# Reshaping a nanobody's interface with a NADAR family protein

The starting design was a 122-residue nanobody (VHH), modelled against a NADAR family protein from Pseudomonadota.

Target sequence, possibly one domain of the protein: MVSDKISNFTDEKTRFLSNFYPHKKGGGKYPHKVRVFYNNIEFDCVENAYQAAKFTDVKMQIAFSKLSPYEAKAYWETNTDYRADWHLVKLQIMEDLVRQKFSNSEELRQMLLQTDNLLLEEGNDWGDTYWGVCDRVGENNLGKILMKIREELKNGNIFSQK

Starting design: QVQLQESGGGLVQAGGSLRLSCAASGTDFRILIMGWYRQAPGKEREFVATIIGDVLTNYADSVKGRFTISRDNAKNTVYLQMNSLKPEDTAVYYCAVIARGYGTLGYFYRYWGQGTQVTVSS

Co-folded model of the target and the binder:
Amino acid sequence: MVSDKISNFTDEKTRFLSNFYPHKKGGGKYPHKVRVFYNNIEFDCVENAYQAAKFTDVKMQIAFSKLSPYEAKAYWETNTDYRADWHLVKLQIMEDLVRQKFSNSEELRQMLLQTDNLLLEEGNDWGDTYWGVCDRVGENNLGKILMKIREELKNGNIFSQK
Amino acid sequence: QVQLQESGGGLVQAGGSLRLSCAASGTDFRILIMGWYRQAPGKEREFVATIIGDVLTNYADSVKGRFTISRDNAKNTVYLQMNSLKPEDTAVYYCAVIARGYGTLGYFYRYWGQGTQVTVSS
Repeated sequence: MVSDKISNFTDEKTRFLSNFYPHKKGGGKYPHKVRVFYNNIEFDCVENAYQAAKFTDVKMQIAFSKLSPYEAKAYWETNTDYRADWHLVKLQIMEDLVRQKFSNSEELRQMLLQTDNLLLEEGNDWGDTYWGVCDRVGENNLGKILMKIREELKNGNIFSQK
Repeated sequence: QVQLQESGGGLVQAGGSLRLSCAASGTDFRILIMGWYRQAPGKEREFVATIIGDVLTNYADSVKGRFTISRDNAKNTVYLQMNSLKPEDTAVYYCAVIARGYGTLGYFYRYWGQGTQVTVSS
């Protein structure tokens, strides 16, 4: 009958849960805009803001708001000089960005609420066991953040900001 | 697979210029980052310059103001304009790319060219 979980954020119907949303993966249509802020810079994708937050240099953060999320993520394949405290702050930064994503869009808010009480799990095959689950192993921190924010939204504090 | 074809190396006098080119070809990939590295005899390979999209460039301190990286995305080709060359710039210059495969979200692949020799004589 109905699955008790969403197990990946790669299918068109679940893509809105991904930090890469609304960037196309392979030709899908993703109509709902994302609007999040880091260091008073607007980003149209959580992934870009998250990767930009690894800098303290504002010029680099602004540059990252102009990249595709794939380019933003790939930058760190060739560079490792990010803020020394990244390990300590990355979880809170991600939570703040994801909260903004689903608080700043009524459409995305409703889509998250429509997942009701399903377990949200970022299943992947590229080895991410911090944010998601790979080969049944992982902390699923993105899924935990999403479920936390879903419960906050259910408790009636929904508003749109312009 | 991505194949890289470098050109433009050679011998030049100090103060002179060279332009390196590197064309990327292949199937089932999307190129994200292109760049140049160099390796002098007896030294580790070192970063020279990268370009992401056509927007974000980065340079090693030793080449800032003298070298310019640029990119033609329609041809998947990266260029390195090298001006005011010094004997210290003598090295094998390697083209490098970071790419992703079609349909992948989490895998990036790094490809290297064979290298082109740049020799700057005094």

All structures and outcomes here were computed, and none was checked by experiment. Residues are numbered sequentially along each chain rather than by an antibody scheme.

The binder sat across a helical surface of the target. In CDR1, Leu32 rested against target Tyr70 and Ala74, and Ile33 also met Ala74. In CDR2, Ile52 covered target Leu67, Glu71 and Tyr75, while Leu56 reached target Met60, Phe64 and Tyr75.

In CDR3, Phe108 lay over target Lys73, Ala74 and Glu77, and Arg110 hydrogen-bonded to the backbone of that glutamate. Binder Leu105 and Tyr107 extended to the target loops around Trp126.

Each step was compared with the best design so far, called the reference.

## 1. T104L and L105G

Basically, T104L with L105G left predicted binding about where it was. Binder position 104 had no stable contact as threonine, but as leucine it reached target Thr10 and Lys25. Binder Leu105 had covered those residues and target Trp126, whereas glycine only grazed Lys25 and Trp126. One leucine may have partly stood in for the other. The starting design remained the reference.

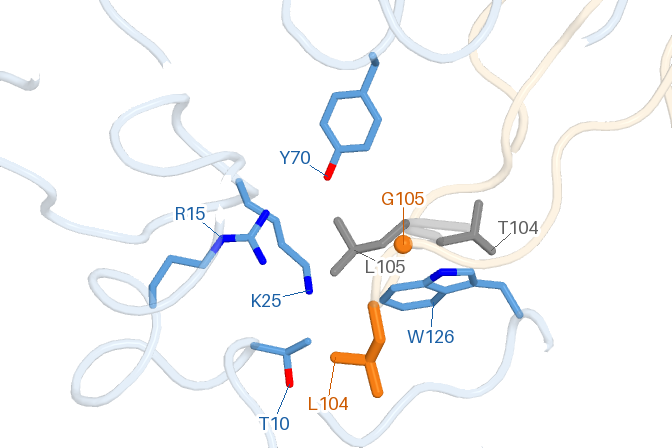
T104L and L105G, with old side chains in gray, new ones in orange, and target Thr10, Arg15, Lys25, Tyr70 and Trp126 in blue. The close-ups each come from a single predicted structure, whose polar contacts are dashed; a bond that most other predictions lack is treated as absent in the text.

## 2. N58R

Carrying N58R, the binder was predicted to attach more firmly. In CDR2, Asn58 had only brushed target Asn79. Arginine hydrogen-bonded to it and lay against target Tyr75. Its long chain, tipped with hydrogen-bond donors, probably bridged a gap that asparagine could not. N58R was carried forward.

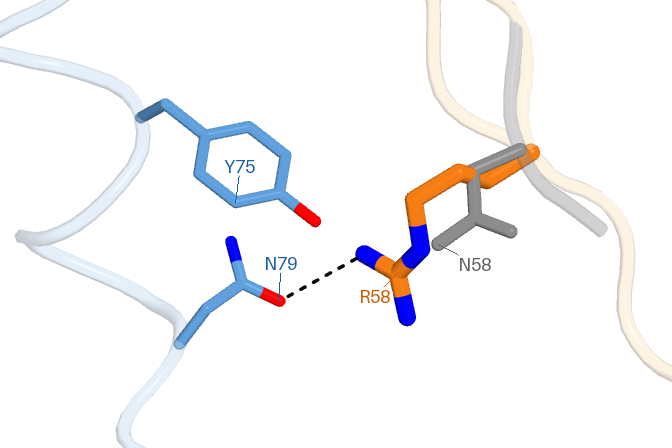
N58R beside target Tyr75 and Asn79.

## 3. I52T and V55I

Consider I52T with V55I: predicted affinity rose above that of the reference. Binder Thr52 kept isoleucine's partners, target Leu67, Glu71 and Tyr75. Binder Ile55, one carbon larger than valine, extended its contact from target Leu67 to Ala63 and Lys66 as well.

Nearby, binder Ile33 gained target Thr78, and binder Leu56 lost target Met60. Binder Arg58 left target Tyr75 and moved its hydrogen bond to the Thr78 backbone, now resting against Asn79. Wider nonpolar coverage could explain the gain, but neither change was tested alone. Both entered the reference.

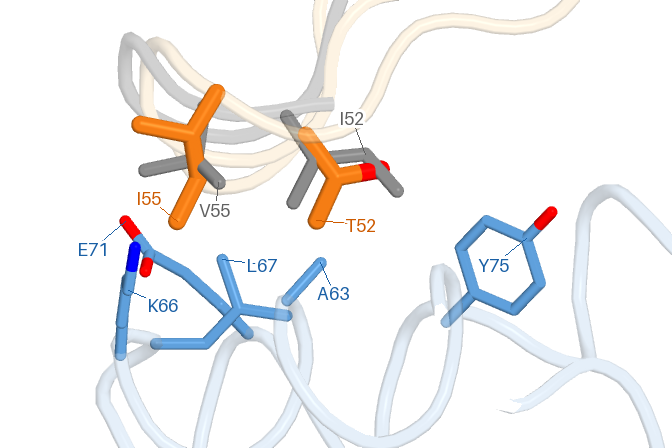
I52T and V55I with target Ala63, Lys66, Leu67, Glu71 and Tyr75.

## 4. I98P and G106A

Relative to the reference, I98P with G106A made the predicted interaction much weaker. In CDR3, Ile98 had lightly touched target Ala74, Glu77 and Thr78, and Gly106 had skimmed target Lys73 and Trp126. The variant could not be placed reliably on the target. Proline restricts the backbone and alanine removes glycine's freedom, so either might have distorted the loop. Neither was kept.

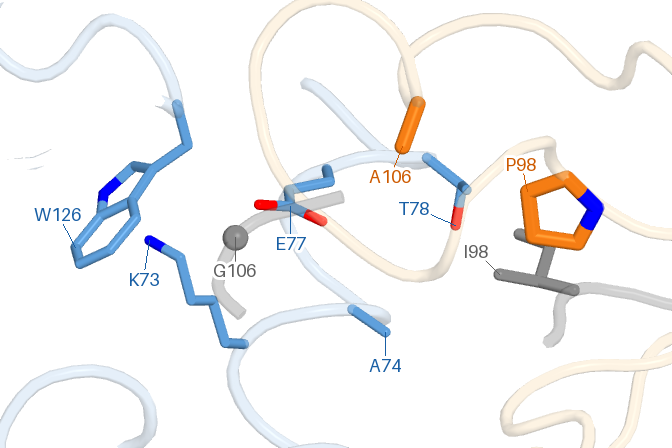
I98P and G106A with target Lys73, Ala74, Glu77, Thr78 and Trp126.

## 5. G53D

G53D pushed predicted binding sharply downward. Binder Gly53 had sat just within reach of target Leu67 and Glu71, and with aspartate no dependable arrangement of the complex emerged. A side chain may have crowded this spot, or its negative charge may have repelled Glu71. Glycine stayed.

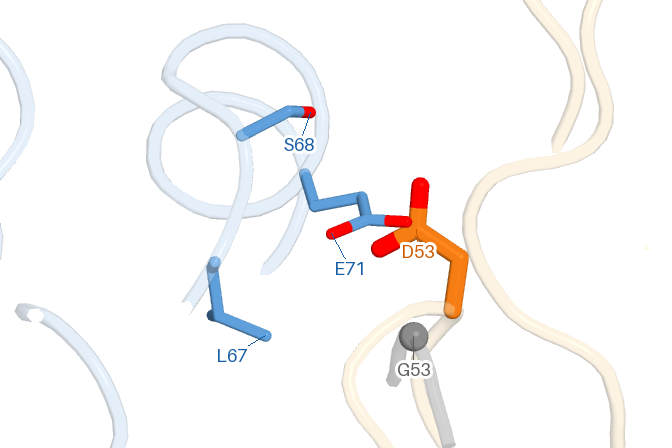
G53D laid onto the earlier design's pose, near target Leu67, Ser68 and Glu71.

## 6. I55V and R58Q

With I55V and R58Q, the binder was expected to hold the target less firmly. Binder Val55 lost target Ala63 and Lys66 and scarcely reached Leu67. Binder Gln58 leaned on target Tyr75 and hydrogen-bonded to it, giving up arginine's hold on the Thr78 backbone and Asn79. The new bond apparently did not cover the combined losses, and the reference stood.

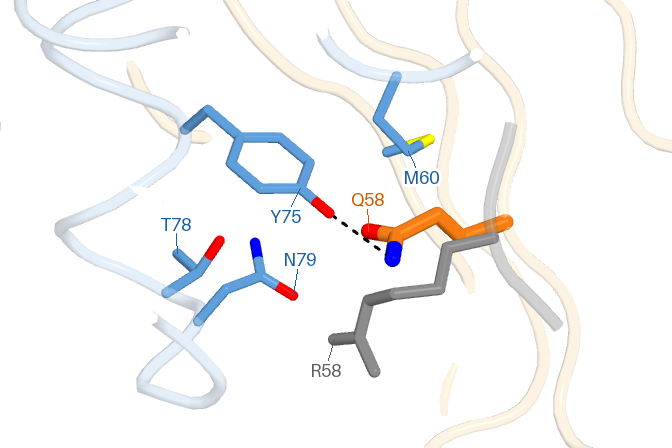
R58Q with target Met60, Tyr75, Thr78 and Asn79.

## 7. L105I and Y107R

Take L105I with Y107R: computed affinity was higher than the reference's. Binder Ile105 retained target Thr10, Lys25 and Trp126 and added Arg15, Phe20 and Tyr70. Isoleucine branches closer to the backbone than leucine, a shape that may have fitted this patch better.

Binder Arg107 stayed against target Asp125 and Trp126, though tyrosine's hydrogen bond to the Asp125 backbone disappeared. A positive charge plausibly suited these acidic and aromatic neighbors. The two contributions could not be separated, and both changes were carried forward.

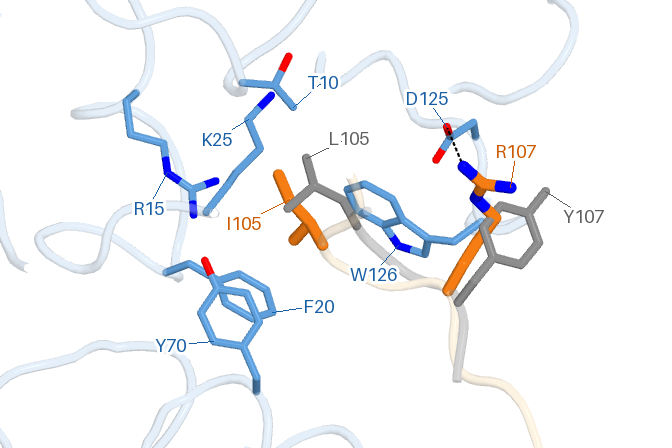
L105I and Y107R with target Thr10, Arg15, Phe20, Lys25, Tyr70, Asp125 and Trp126.

## 8. R110E

Compared with the reference, R110E made the modelled interaction far weaker. Binder Arg110 had hydrogen-bonded to the backbone of target Glu77, while glutamate found no lasting partner. Binder Ile33 also lost target Tyr75, and binder Arg58 lost its bond to target Thr78. A charged glutamate side chain cannot donate a hydrogen bond, and Glu77 may also have repelled it. Arg110 was retained.

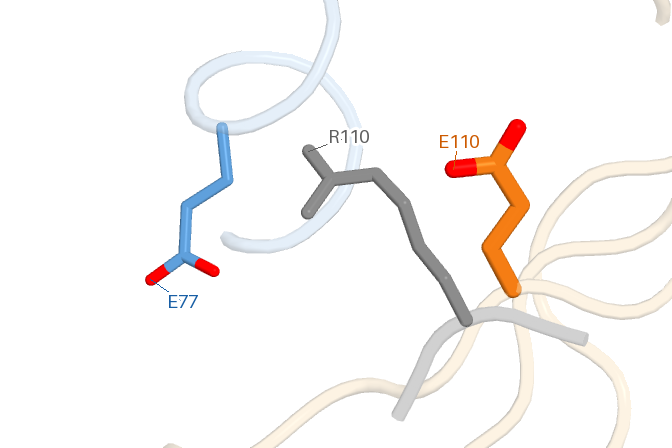
R110E near target Glu77.

## 9. D28G and T104S

In essence, D28G with T104S moved predicted binding neither up nor down. Binder position 28, in CDR1, made no consistent contact before or after. Binder position 104 only grazed target Tyr70 as either threonine or serine, so little seemed to be at stake. The reference was unchanged.

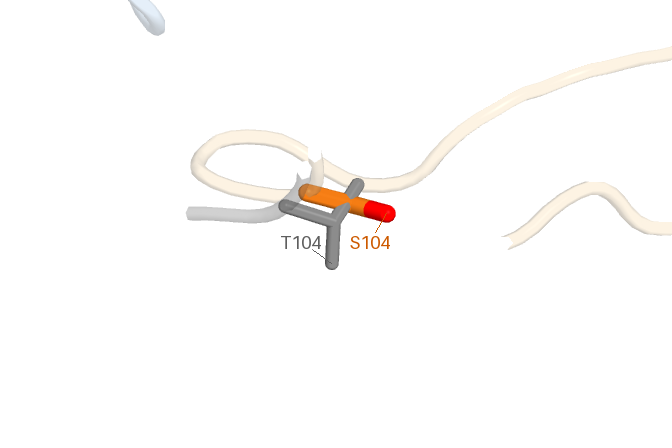
T104S, with no target residue close enough to be drawn.

## 10. T104S

Carrying T104S alone, the binder was predicted to attach about as firmly as the reference. Serine kept threonine's hydroxyl and its faint contact with target Tyr70, suggesting that the missing methyl group had contributed little. The change was not adopted.

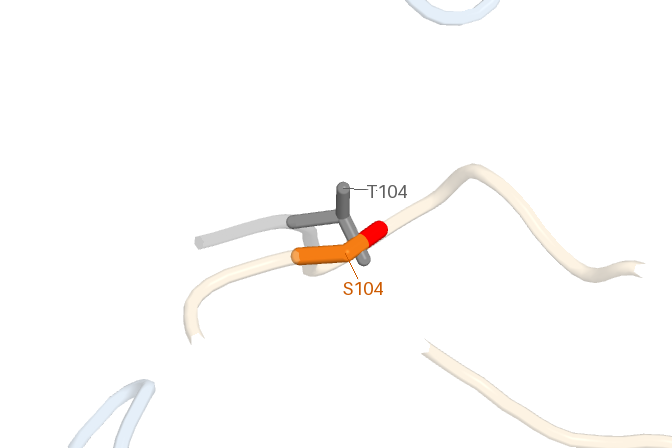
The T104S site, with no target residue near enough to show.

## 11. R58N and T104S

Consider R58N with T104S: predicted affinity fell below that of the reference. Binder Asn58 lost the bond to the target Thr78 backbone and only brushed Tyr75 and Asn79, while binder Ile33 slipped off target Tyr75. Binder Ser104 still grazed target Tyr70. Since T104S alone had been neutral, the shorter side chain at 58 was the likely cause, in agreement with step 2. Neither change was kept.

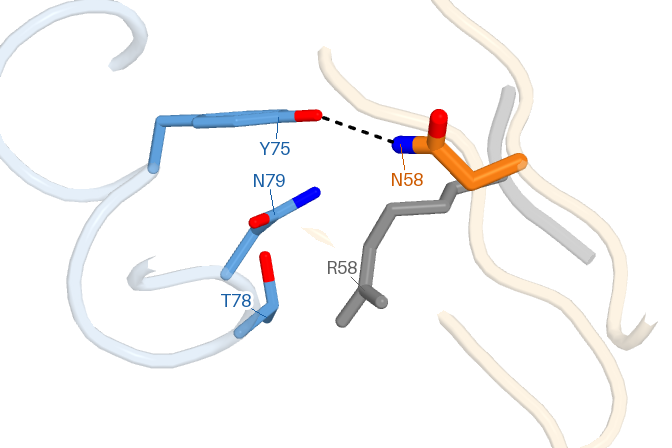
R58N with target Tyr75, Thr78 and Asn79.

## 12. I33L and I55L

Against the reference, I33L with I55L greatly weakened the predicted interaction. Binder Ile33 had nestled against target Ala74, Tyr75 and Thr78, and binder Ile55 against target Ala63, Lys66 and Leu67. The variant's placement was too uncertain to read contacts from. Leucine matches isoleucine in size, so branching probably mattered at one or both sites. Both isoleucines stayed.

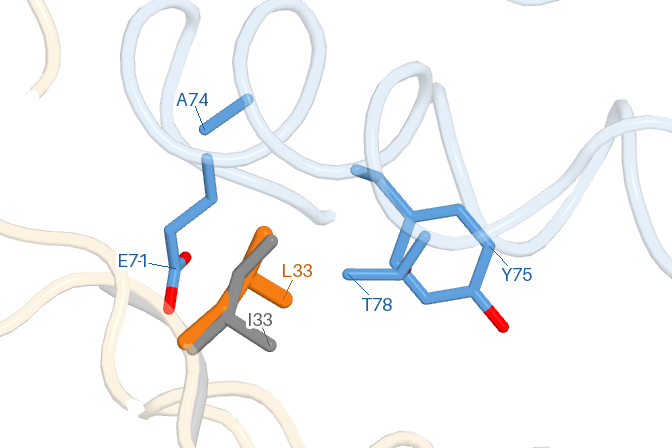
I33L with target Glu71, Ala74, Tyr75 and Thr78.

## 13. R58Y and F108M

R58Y with F108M drove computed binding steeply downward. Binder Tyr58 still touched target Asn79 but lacked the bond to the Thr78 backbone. Binder Met108 kept target Lys73 and Ala74 while trading Glu77 for Tyr70. Binder Ile33 and Arg107 also lost target Tyr75 and Trp126, respectively. The lost bond, the exchange of a flat ring for a flexible chain, or both could have been responsible. The pair was discarded.

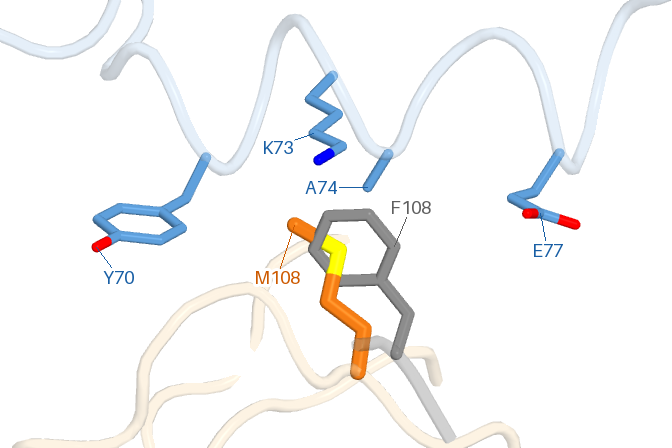
F108M with target Tyr70, Lys73, Ala74 and Glu77.

## 14. L32F and R110L

Bearing L32F and R110L, the binder was expected to attach far less firmly. Binder Phe32 met the same target residues as leucine had: Tyr70, Glu71 and Ala74. Binder Leu110 lost the bond to the target Glu77 backbone, and binder Ile105 lost target Thr10. Together with step 8, this suggested a need for arginine's hydrogen bond, although a cost from the bulkier Phe32 could not be excluded. The reference stood.

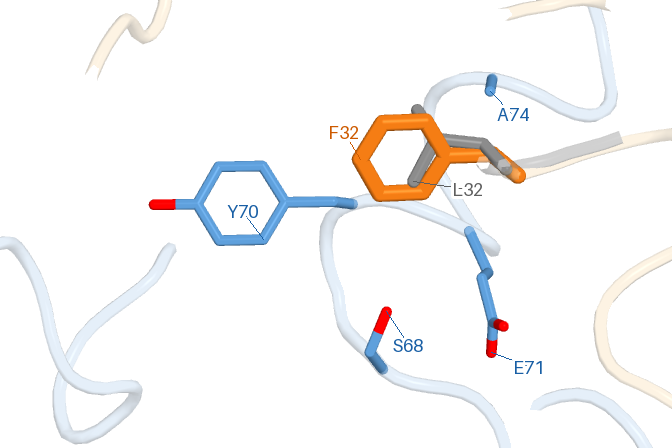
L32F with target Ser68, Tyr70, Glu71 and Ala74.

## 15. R58E and F108Y

Take R58E with F108Y: modelled affinity dropped far below the reference's. Like glutamine earlier, binder Glu58 left target Thr78 and Asn79 to touch and hydrogen-bond with Tyr75. Binder Ile33 and Thr52 both lost contact with that tyrosine. Binder Tyr108 kept target Glu77 but lost Lys73 and Ala74. The charge reversal or the added ring hydroxyl may have unsettled the fit along the helix. Neither was carried forward.

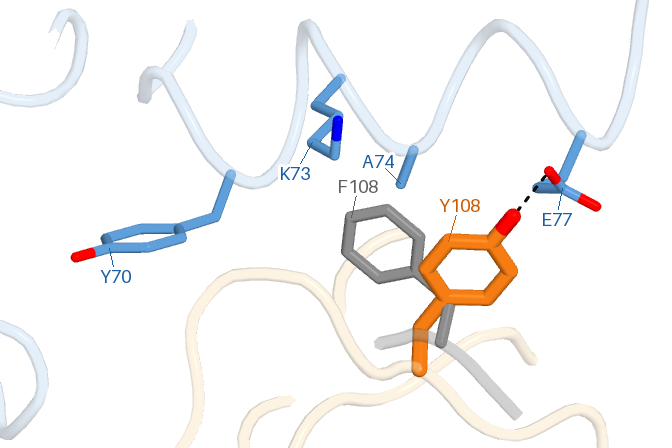
F108Y with target Tyr70, Lys73, Ala74 and Glu77.

## 16. T52S and L56P

Relative to the reference, T52S with L56P left the predicted interaction much weaker. Binder Thr52 had contacted target Leu67, Glu71 and Tyr75, and binder Leu56 had covered target Ala63, Phe64 and Tyr75. The variant yielded no trustworthy bound structure. Serine removed a methyl group and proline may have bent CDR2, but their separate effects remained unknown. Both were dropped.

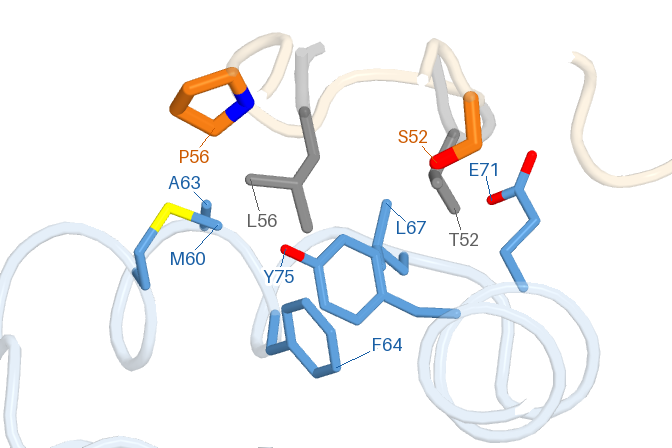
T52S and L56P with target Met60, Ala63, Phe64, Leu67, Glu71 and Tyr75.

## 17. D28G

Basically, D28G alone left predicted binding about the same. Neither aspartate nor glycine at this binder position engaged the target steadily, matching step 9. The reference kept Asp28.

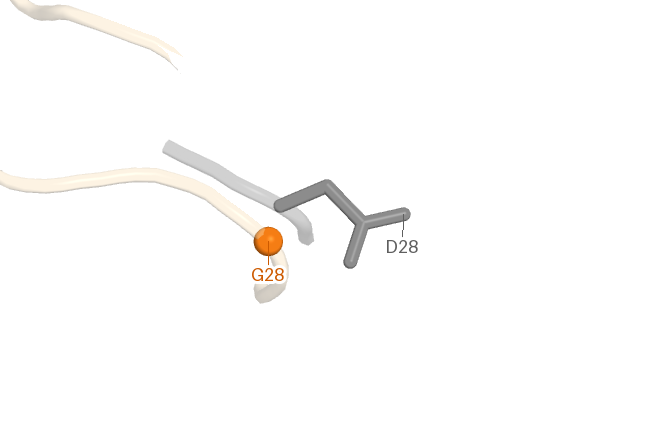
D28G, with no target residue close enough to be drawn.

## The final design

The best design was the reference set in step 7, carrying I52T, V55I, N58R, L105I and Y107R. Its predicted binding was far better than the starting design's, and its interface was modelled with confidence.

Final sequence: QVQLQESGGGLVQAGGSLRLSCAASGTDFRILIMGWYRQAPGKEREFVATITGDILTRYADSVKGRFTISRDNAKNTVYLQMNSLKPEDTAVYYCAVIARGYGTIGRFYRYWGQGTQVTVSS

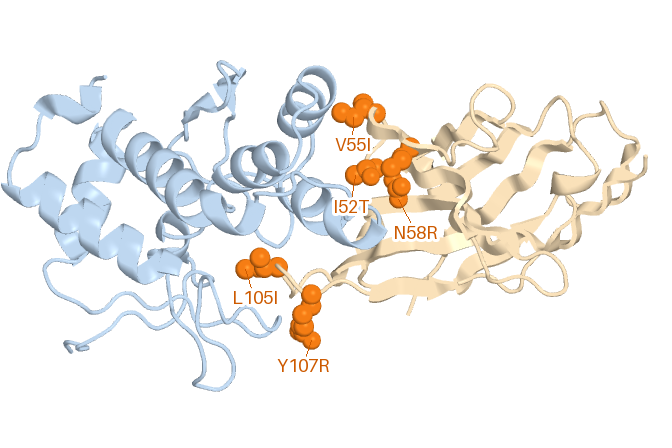
The whole final complex, with the target in pale blue, the binder in pale orange and side chains that differ from the start as orange spheres.

## What this target wants from a binder

The predictions favored close, largely nonpolar coverage of the target surface from Ala63 to Thr78. Binder Leu32, Ile33, Ile55 and Leu56 supplied branched hydrophobic side chains, alongside the smaller Thr52 and the aromatic ring of Phe108. At the target loops around Trp126, they favored binder Ile105 and Arg107 as a pair.

The clearest single-position preferences were for long, positive hydrogen-bond donors: binder Arg58 and Arg110, reaching the backbone of target Thr78 and Glu77. Binder Arg30 and Arg100 likewise bonded to the backbone of target Gly26 and Lys25, though neither was varied. Binder positions 28 and 104 tolerated the changes tried.

The predictions argued directly against aspartate at binder position 53 and glutamate at 110. On the less certain evidence of paired changes, they also disfavored proline at 56 or 98, swapping both Ile33 and Ile55 for leucine, and replacing Arg58 or Phe108.